# Designing a nanobody against 6-carboxy-5,6,7,8-tetrahydropterin synthase

The target is bacterial 6-carboxy-5,6,7,8-tetrahydropterin synthase: MSSVFEIYVQTHFSAAHALNGYPGDCARVHGHNWIIDVFVRCRKLDDIGIGIDFRDIKKSVKNVLKGLDHFNLNDLPVFQDMNPTSENIARFLYRELSLQLNSDTATVSKVKVSETPGAGAFYWEEDI

The starting nanobody, numbered sequentially along its chain: QVQLQESGGGLVQAGGSLRLSCTTSGFTFGYSIMSWFRQAPGEEREFVGEINSKSGKTRYADSVKGRFTISRDNAKNTFYLQMNSLKTEDTAVYYCARLRSLLGDRGSADYYGPWGQGTQVTVSS

Structure prediction before any mutation:
Amino acid sequence: MSSVFEIYVQTHFSAAHALNGYPGDCARVHGHNWIIDVFVRCRKLDDIGIGIDFRDIKKSVKNVLKGLDHFNLNDLPVFQDMNPTSENIARFLYRELSLQLNSDTATVSKVKVSETPGAGAFYWEEDI
Amino acid sequence: QVQLQESGGGLVQAGGSLRLSCTTSGFTFGYSIMSWFRQAPGEEREFVGEINSKSGKTRYADSVKGRFTISRDNAKNTFYLQMNSLKTEDTAVYYCARLRSLLGDRGSADYYGPWGQGTQVTVSS
Repeated sequence: MSSVFEIYVQTHFSAAHALNGYPGDCARVHGHNWIIDVFVRCRKLDDIGIGIDFRDIKKSVKNVLKGLDHFNLNDLPVFQDMNPTSENIARFLYRELSLQLNSDTATVSKVKVSETPGAGAFYWEEDI
Repeated sequence: QVQLQESGGGLVQAGGSLRLSCTTSGFTFGYSIMSWFRQAPGEEREFVGEINSKSGKTRYADSVKGRFTISRDNAKNTFYLQMNSLKTEDTAVYYCARLRSLLGDRGSADYYGPWGQGTQVTVSS
């Protein structure tokens, strides 16, 4: 057994989406300033007590978000067969950021996606 | 830096078998999605299959389903392509790569890399 540290960064991106099959105005293209919280788990600290540099996480997250920022999310291949809901965006970002960030020393533990400050969706996957 | 090295290629008669290996370093293999691609002369790289190193879940191109099997050894940072019932159309340079992004089509070479040097598989009739 070992101790676990969990650190996070918050950032945002701007993108449009539409919810196909939704009754009402959300079925039409509209935009949000999406709020993203990325949580990273690490088990060891370096010699100065840092598990992962926040700047490195922010840089990786910003690079991933460039693929979403200022797009209509419905035009992205990943959302051709599903609505870009907060839940589905959180799952996508969790998996994408896991590809970019996961290592022996640090793993993405969960992602939160919010279309407004008061409501959002978490996504994570259980170990194995 | 990320490194990938394919091995195990060679000449084999149709109906035969080969096992390819891809040895990796410079990234966390156990949290990666690893793939095999192949390229025949004058053609683009074609997706063969992939494995999620953590879960062991695999996915294959239709052209190789039932004949090829991908497996991994996380302790050695290595994954394998077992090729059975080989056909002359399987002749190609085989490459391993890591999935870099889920933004595009899974199976498009543009979303994988970096690439190994490749290993030649030649299937004779």

Every structure and binding outcome here is predicted by computation, and none is measured in a laboratory.

## The binder's CDR3 loop

Problem: The starting design has no reliable placement on the target, so its contacts are unknown. What happens on changing binder leucine 103 to tyrosine?

Solution: The variant ranks worse, and the start remains the baseline, the best design so far. The placement is still uncertain, so contacts offer no explanation.

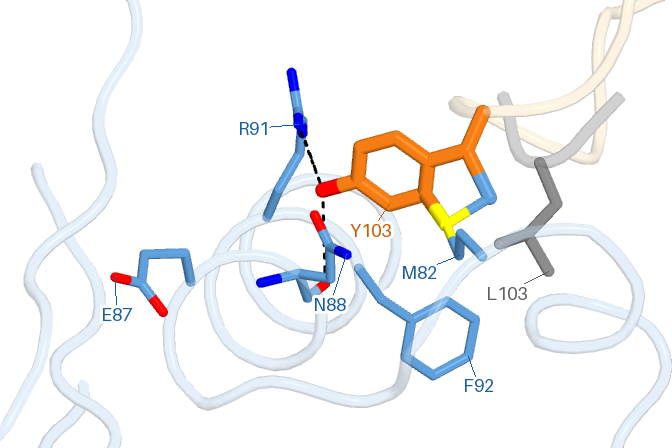
Leucine 103 to tyrosine, with the old binder laid onto the new pose, shows the old side chain in gray, the new in orange, and target residues including Arg91 and Phe92 in blue. Here and below, any dashes link polar atoms that lie close in one sampled model; the text goes by what most predictions agree on, which may be fewer bonds.

Problem: The neighboring binder residue's contacts are equally unknown. How does leucine 102 to histidine fare?

Solution: It gives a poorer predicted binder and is dropped. A nonpolar side chain may be preferable here, but neither design docks convincingly enough to show why.

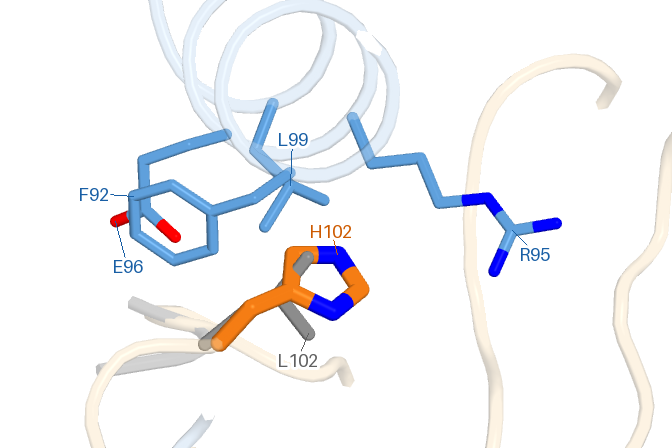
Leucine 102 to histidine is shown with target Phe92, Arg95, Glu96 and Leu99.

Problem: Still without a trustworthy structure, what would you expect from binder glycine 107 to aspartate?

Solution: The design ranks better and becomes the baseline. It now docks in a defined way, although Asp107 makes no consistent contact with the target. Replacing a flexible glycine may restrict the shapes CDR3 can adopt.

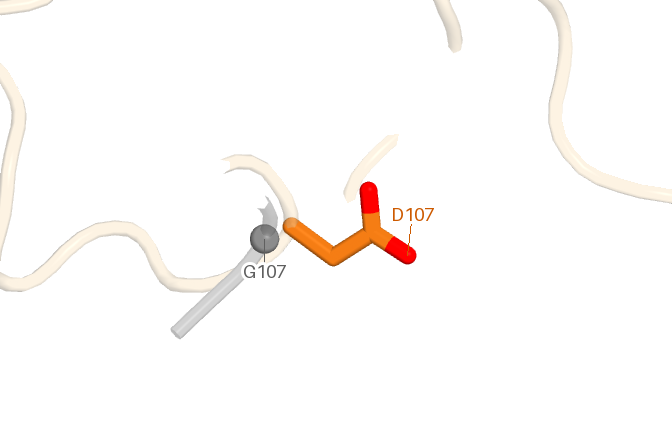
Glycine 107 to aspartate is shown, with no target residue near enough to draw.

## CDR1 and its neighboring loops

Problem: Binder Gly30 and Ser32 graze target Asn102 and Leu99, respectively, while binder Leu103 rests against target Phe92. What follows from combining glycine 30 to arginine, serine 32 to methionine and leucine 103 to aspartate?

Solution: This trial ranks far worse, loses its defined placement and is discarded. A charged aspartate probably suits the aromatic ring of Phe92 poorly, but any of the three substitutions could be responsible.

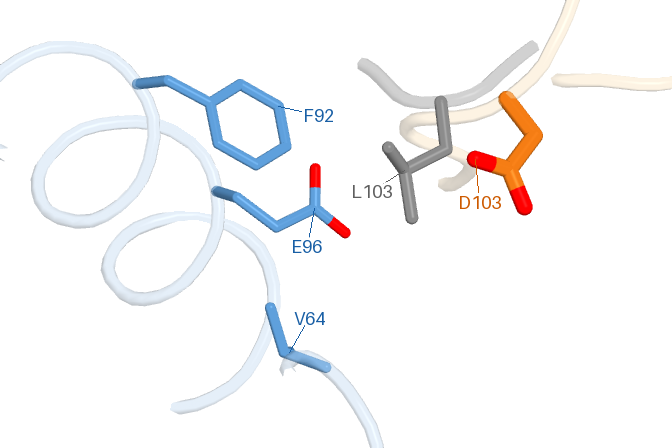
Leucine 103 to aspartate is laid onto the earlier pose, beside target Val64, Phe92 and Glu96.

Problem: Binder Gly30 and Ser55 brush target Asn102 and Ile128, respectively. Binder Tyr31 lies against target Arg95, Ser98 and Leu99, and binder Arg98 hydrogen-bonds to that leucine's backbone. What about glycine 30 to glutamate, tyrosine 31 to phenylalanine, serine 55 to alanine and arginine 98 to glutamine together?

Solution: The result is a far poorer predicted binder, so the baseline stands. No reliable complex forms in the model. Losing the tyrosine hydroxyl or the arginine's reach could matter, though neither is tested alone here.

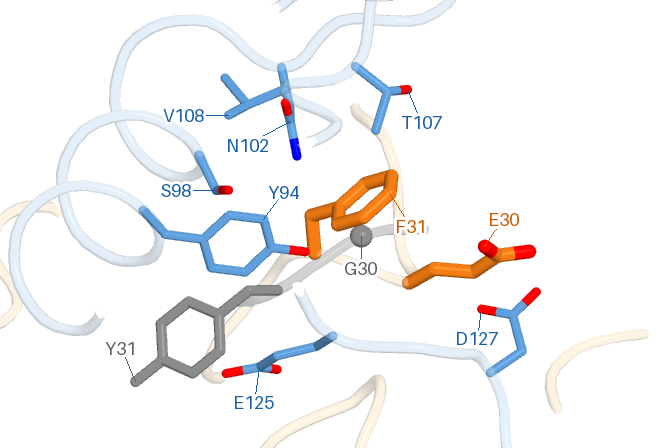
Tyrosine 31 to phenylalanine and glycine 30 to glutamate are laid onto the earlier pose, near target Tyr94, Ser98 and Asn102.

Problem: Binder Met34 has no lasting contact with the target. What does methionine 34 to isoleucine do?

Solution: It ranks better and is carried forward. Ile34 makes no lasting contact either, but binder Arg98 now packs against target Leu99. This position usually faces a nanobody's core, where a stiffer, branched side chain may help support the loops.

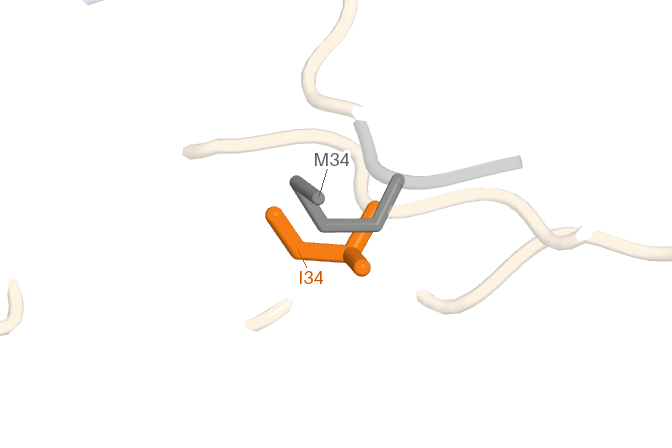
Methionine 34 to isoleucine is shown, with no target residue within drawing range.

Problem: Binder Ser32 grazes target Leu99, and binder Ile34 stays off the target. Binder Lys54 lies against target Glu125 and Glu126 and forms a salt bridge with Asp127. How do serine 32 to alanine, isoleucine 34 to methionine and lysine 54 to tyrosine fare together?

Solution: They rank far worse and are not kept. The docking becomes uncertain. Tyrosine cannot form the salt bridge, and methionine reverses the previous gain, but their effects and alanine's cannot be separated.

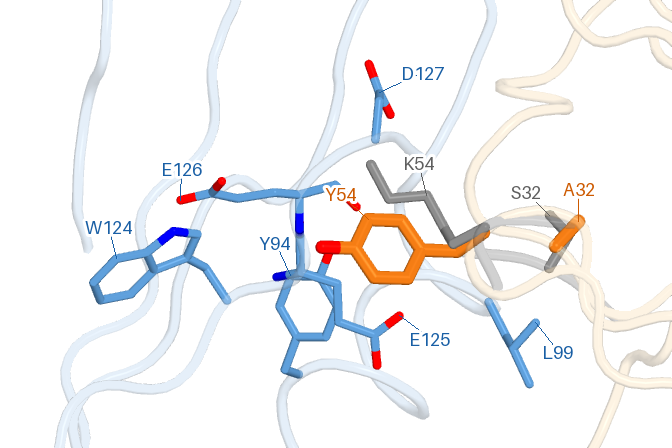
Lysine 54 to tyrosine and serine 32 to alanine are laid onto the earlier pose, with target Leu99, Glu125, Glu126 and Asp127.

## CDR2 and the end of CDR1

Problem: Binder Lys54 meets the target's acidic stretch from Glu125 to Asp127. What is the effect of lysine 54 to glycine alone?

Solution: The design ranks about the same, leaving the baseline unchanged. Gly54 only skims target Asp127 and Ile128. The salt bridge apparently adds little overall, perhaps because water competes for those charges.

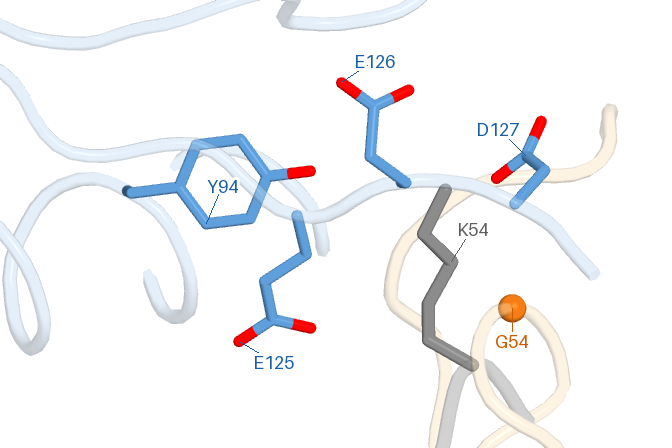
Lysine 54 to glycine is shown with target Tyr94, Glu125, Glu126 and Asp127.

Problem: Binder Ile33 lightly touches target Leu99. Where does isoleucine 33 to leucine rank?

Solution: It comes out roughly level and is not adopted. Leu33 keeps the light touch, as suits a similar side chain. Binder Phe27 loses its packing against target Ser103, and binder Thr28 its backbone hydrogen bond to that serine, suggesting that both contacts are dispensable.

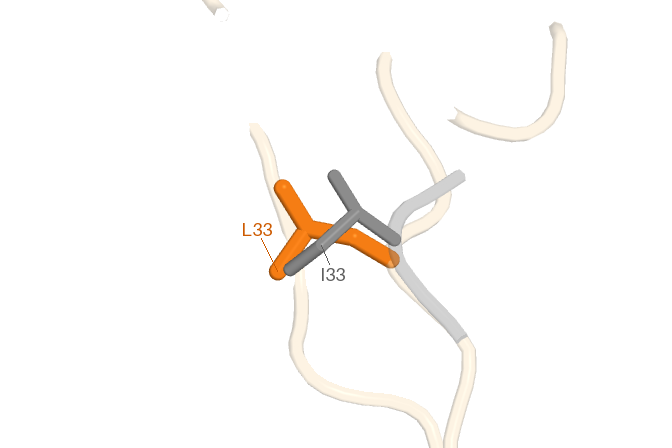
Isoleucine 33 to leucine is shown, with no target residue close enough to include.

Problem: Binder Ile33 and Asn52 graze target Leu99 and Arg95, respectively, and binder Lys54 still pairs with target Asp127. What if isoleucine 33 to leucine, asparagine 52 to glutamate and lysine 54 to glycine come together?

Solution: This is a better predicted binder, and all three enter the baseline. Leu33, Glu52 and Gly54 merely brush target Leu99, Arg95 and Ile128, respectively. The contacts with target Ser103 disappear again, and binder Thr28 trades packing against target Asp104 for a hydrogen bond. Since the other two substitutions are neutral separately, a negative charge near Arg95 is a plausible cause, although the gain may need the combination.

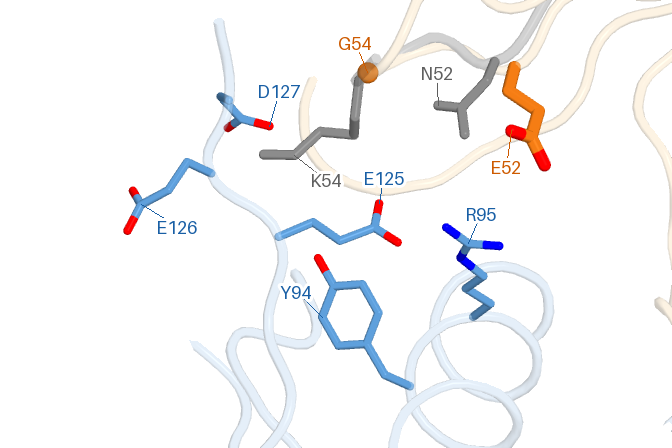
Lysine 54 to glycine and asparagine 52 to glutamate are shown with target residues including Arg95, Glu125 and Asp127.

Problem: Binder Ser32 and Glu52 skim target Leu99 and Arg95, respectively, while binder Ser53 and Ser55 have no stable partner on the target. What comes of serine 32 to threonine, glutamate 52 to aspartate, serine 53 to threonine and serine 55 to aspartate?

Solution: The set ranks better and becomes the baseline. Asp52 forms a salt bridge with target Arg95, which Asp55 also brushes. Thr32 still skims target Leu99, Thr53 finds no partner, and binder Phe27 and Thr28 lose hydrogen bonds to target Asp104. The shorter acid at 52 may position its charge better, but no single substitution can take the credit.

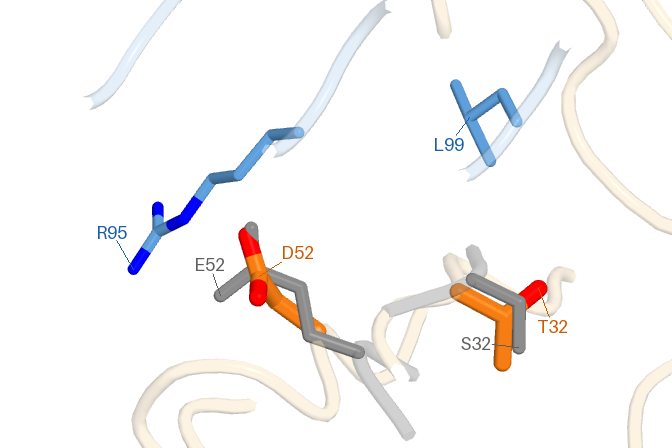
Glutamate 52 to aspartate and serine 32 to threonine are shown with target Arg95 and Leu99.

## The loops around the target helix

Problem: Binder Tyr31 rests on target Arg95, Ser98 and Leu99, and binder Gly54 grazes target Arg95 and Glu125. Binder Arg98 engages target Ser98 and Leu99, and binder Leu103 meets target Phe92. How do tyrosine 31 to glutamine, glycine 54 to lysine, arginine 98 to phenylalanine and leucine 103 to arginine fare?

Solution: The variant ranks far worse and is set aside. It has no dependable placement, probably because several packing side chains change character at once.

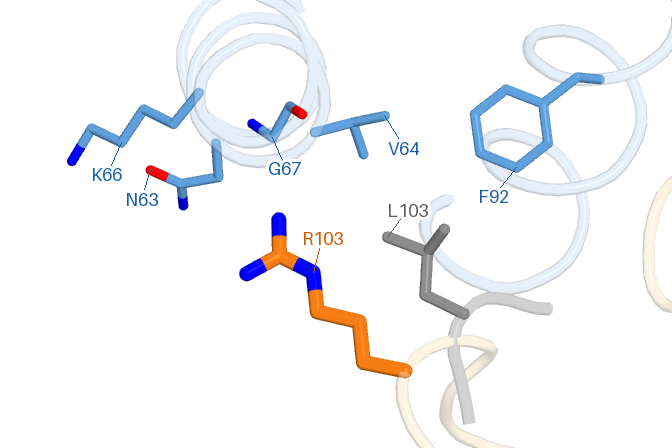
Leucine 103 to arginine is laid onto the earlier pose, near target Val64, Lys66 and Phe92.

Problem: With binder Tyr31 lying across target Arg95, Ser98 and Leu99, what does tyrosine 31 to arginine do alone?

Solution: A far poorer predicted binder results, and tyrosine stays. The docking is no longer reliable. A flat ring likely fits this helix surface better than a flexible, positive side chain that target Arg95 could repel.

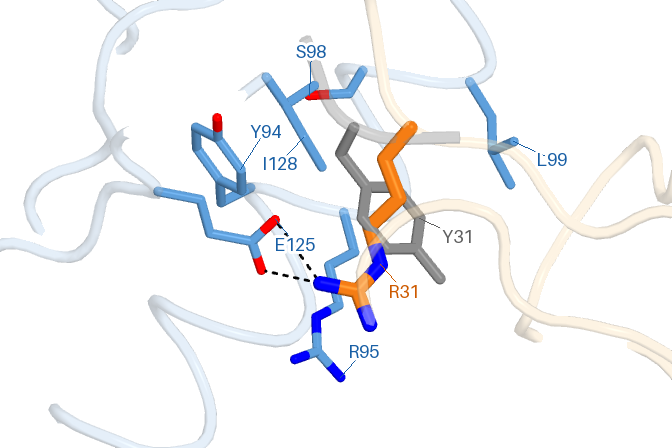
Tyrosine 31 to arginine is shown with target residues including Arg95, Ser98 and Leu99.

Problem: Binder Arg98 hydrogen-bonds to the backbone of target Ser98 and Leu99 and packs against the latter. What about arginine 98 to alanine?

Solution: It ranks far worse, so the baseline holds. Ala98 makes no sustained contact with the target. A methyl group has neither arginine's reach nor its hydrogen-bond donors, which probably explains the loss.

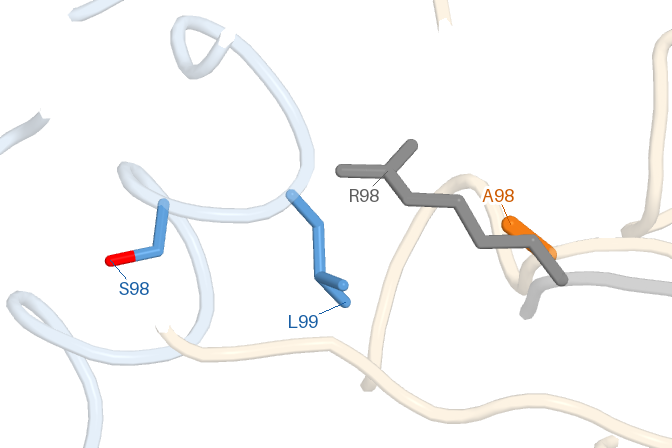
Binder arginine 98 to alanine is shown with target Ser98 and Leu99.

Problem: Binder Ile34 still has no regular contact with the target. How does isoleucine 34 to methionine fare in this baseline?

Solution: The design ranks far worse, and isoleucine is retained. The placement turns uncertain, which direct contacts do not explain. An earlier design docks with Met34, so the present loops may depend more on isoleucine's support.

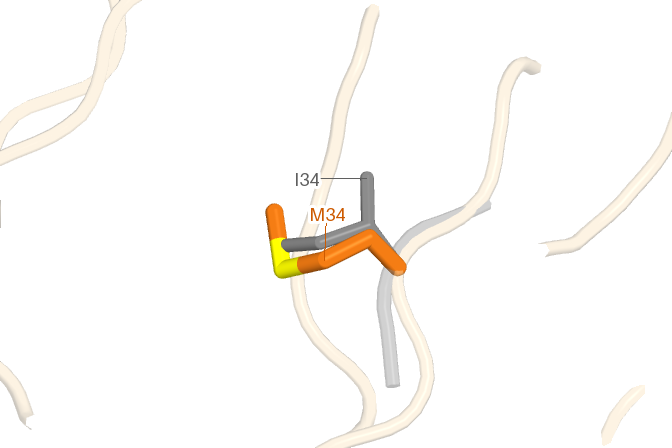
Isoleucine 34 to methionine is laid onto the earlier pose, with no target residue near enough to draw.

## The whole interface

The best design ranks far better than the start and has a confidently predicted interface. It carries Thr32, Leu33, Ile34, Asp52, Thr53, Gly54, Asp55 and Asp107.

Its sequence: QVQLQESGGGLVQAGGSLRLSCTTSGFTFGYTLISWFRQAPGEEREFVGEIDTGDGKTRYADSVKGRFTISRDNAKNTFYLQMNSLKTEDTAVYYCARLRSLLGDRDSADYYGPWGQGTQVTVSS

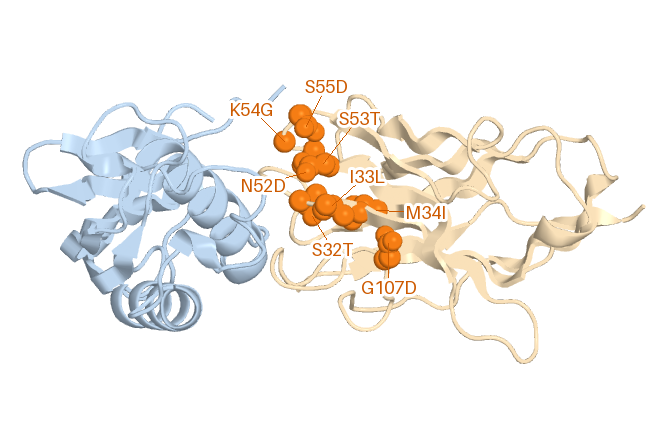
The final complex shows the target in pale blue and the binder in pale orange, with side chains that differ from the start as orange spheres.

The predictions favor a binder that covers the target helix from Phe92 to Gln100. The clearest preferences are binder Tyr31, whose ring lies along the helix, and binder Arg98, which donates hydrogen bonds to its backbone. Nonpolar leucines suit binder positions 102 and 103, both against target Phe92. An aspartate at binder position 52 complements target Arg95, though its evidence comes from combined substitutions. Untested contacts include hydrogen bonds from binder Arg100 and Ser101 to target Gln100 and Glu96, and packing of binder Leu99 and Lys76 against target Leu99 and Ile128, respectively.

Away from the contact surface, the predictions favor binder Ile34 and Asp107, while the salt bridge from position 54 appears optional. They argue against giving the binder arginine at 31, methionine at 34 or alanine at 98 and, judging from the starting design alone, histidine at 102 or tyrosine at 103.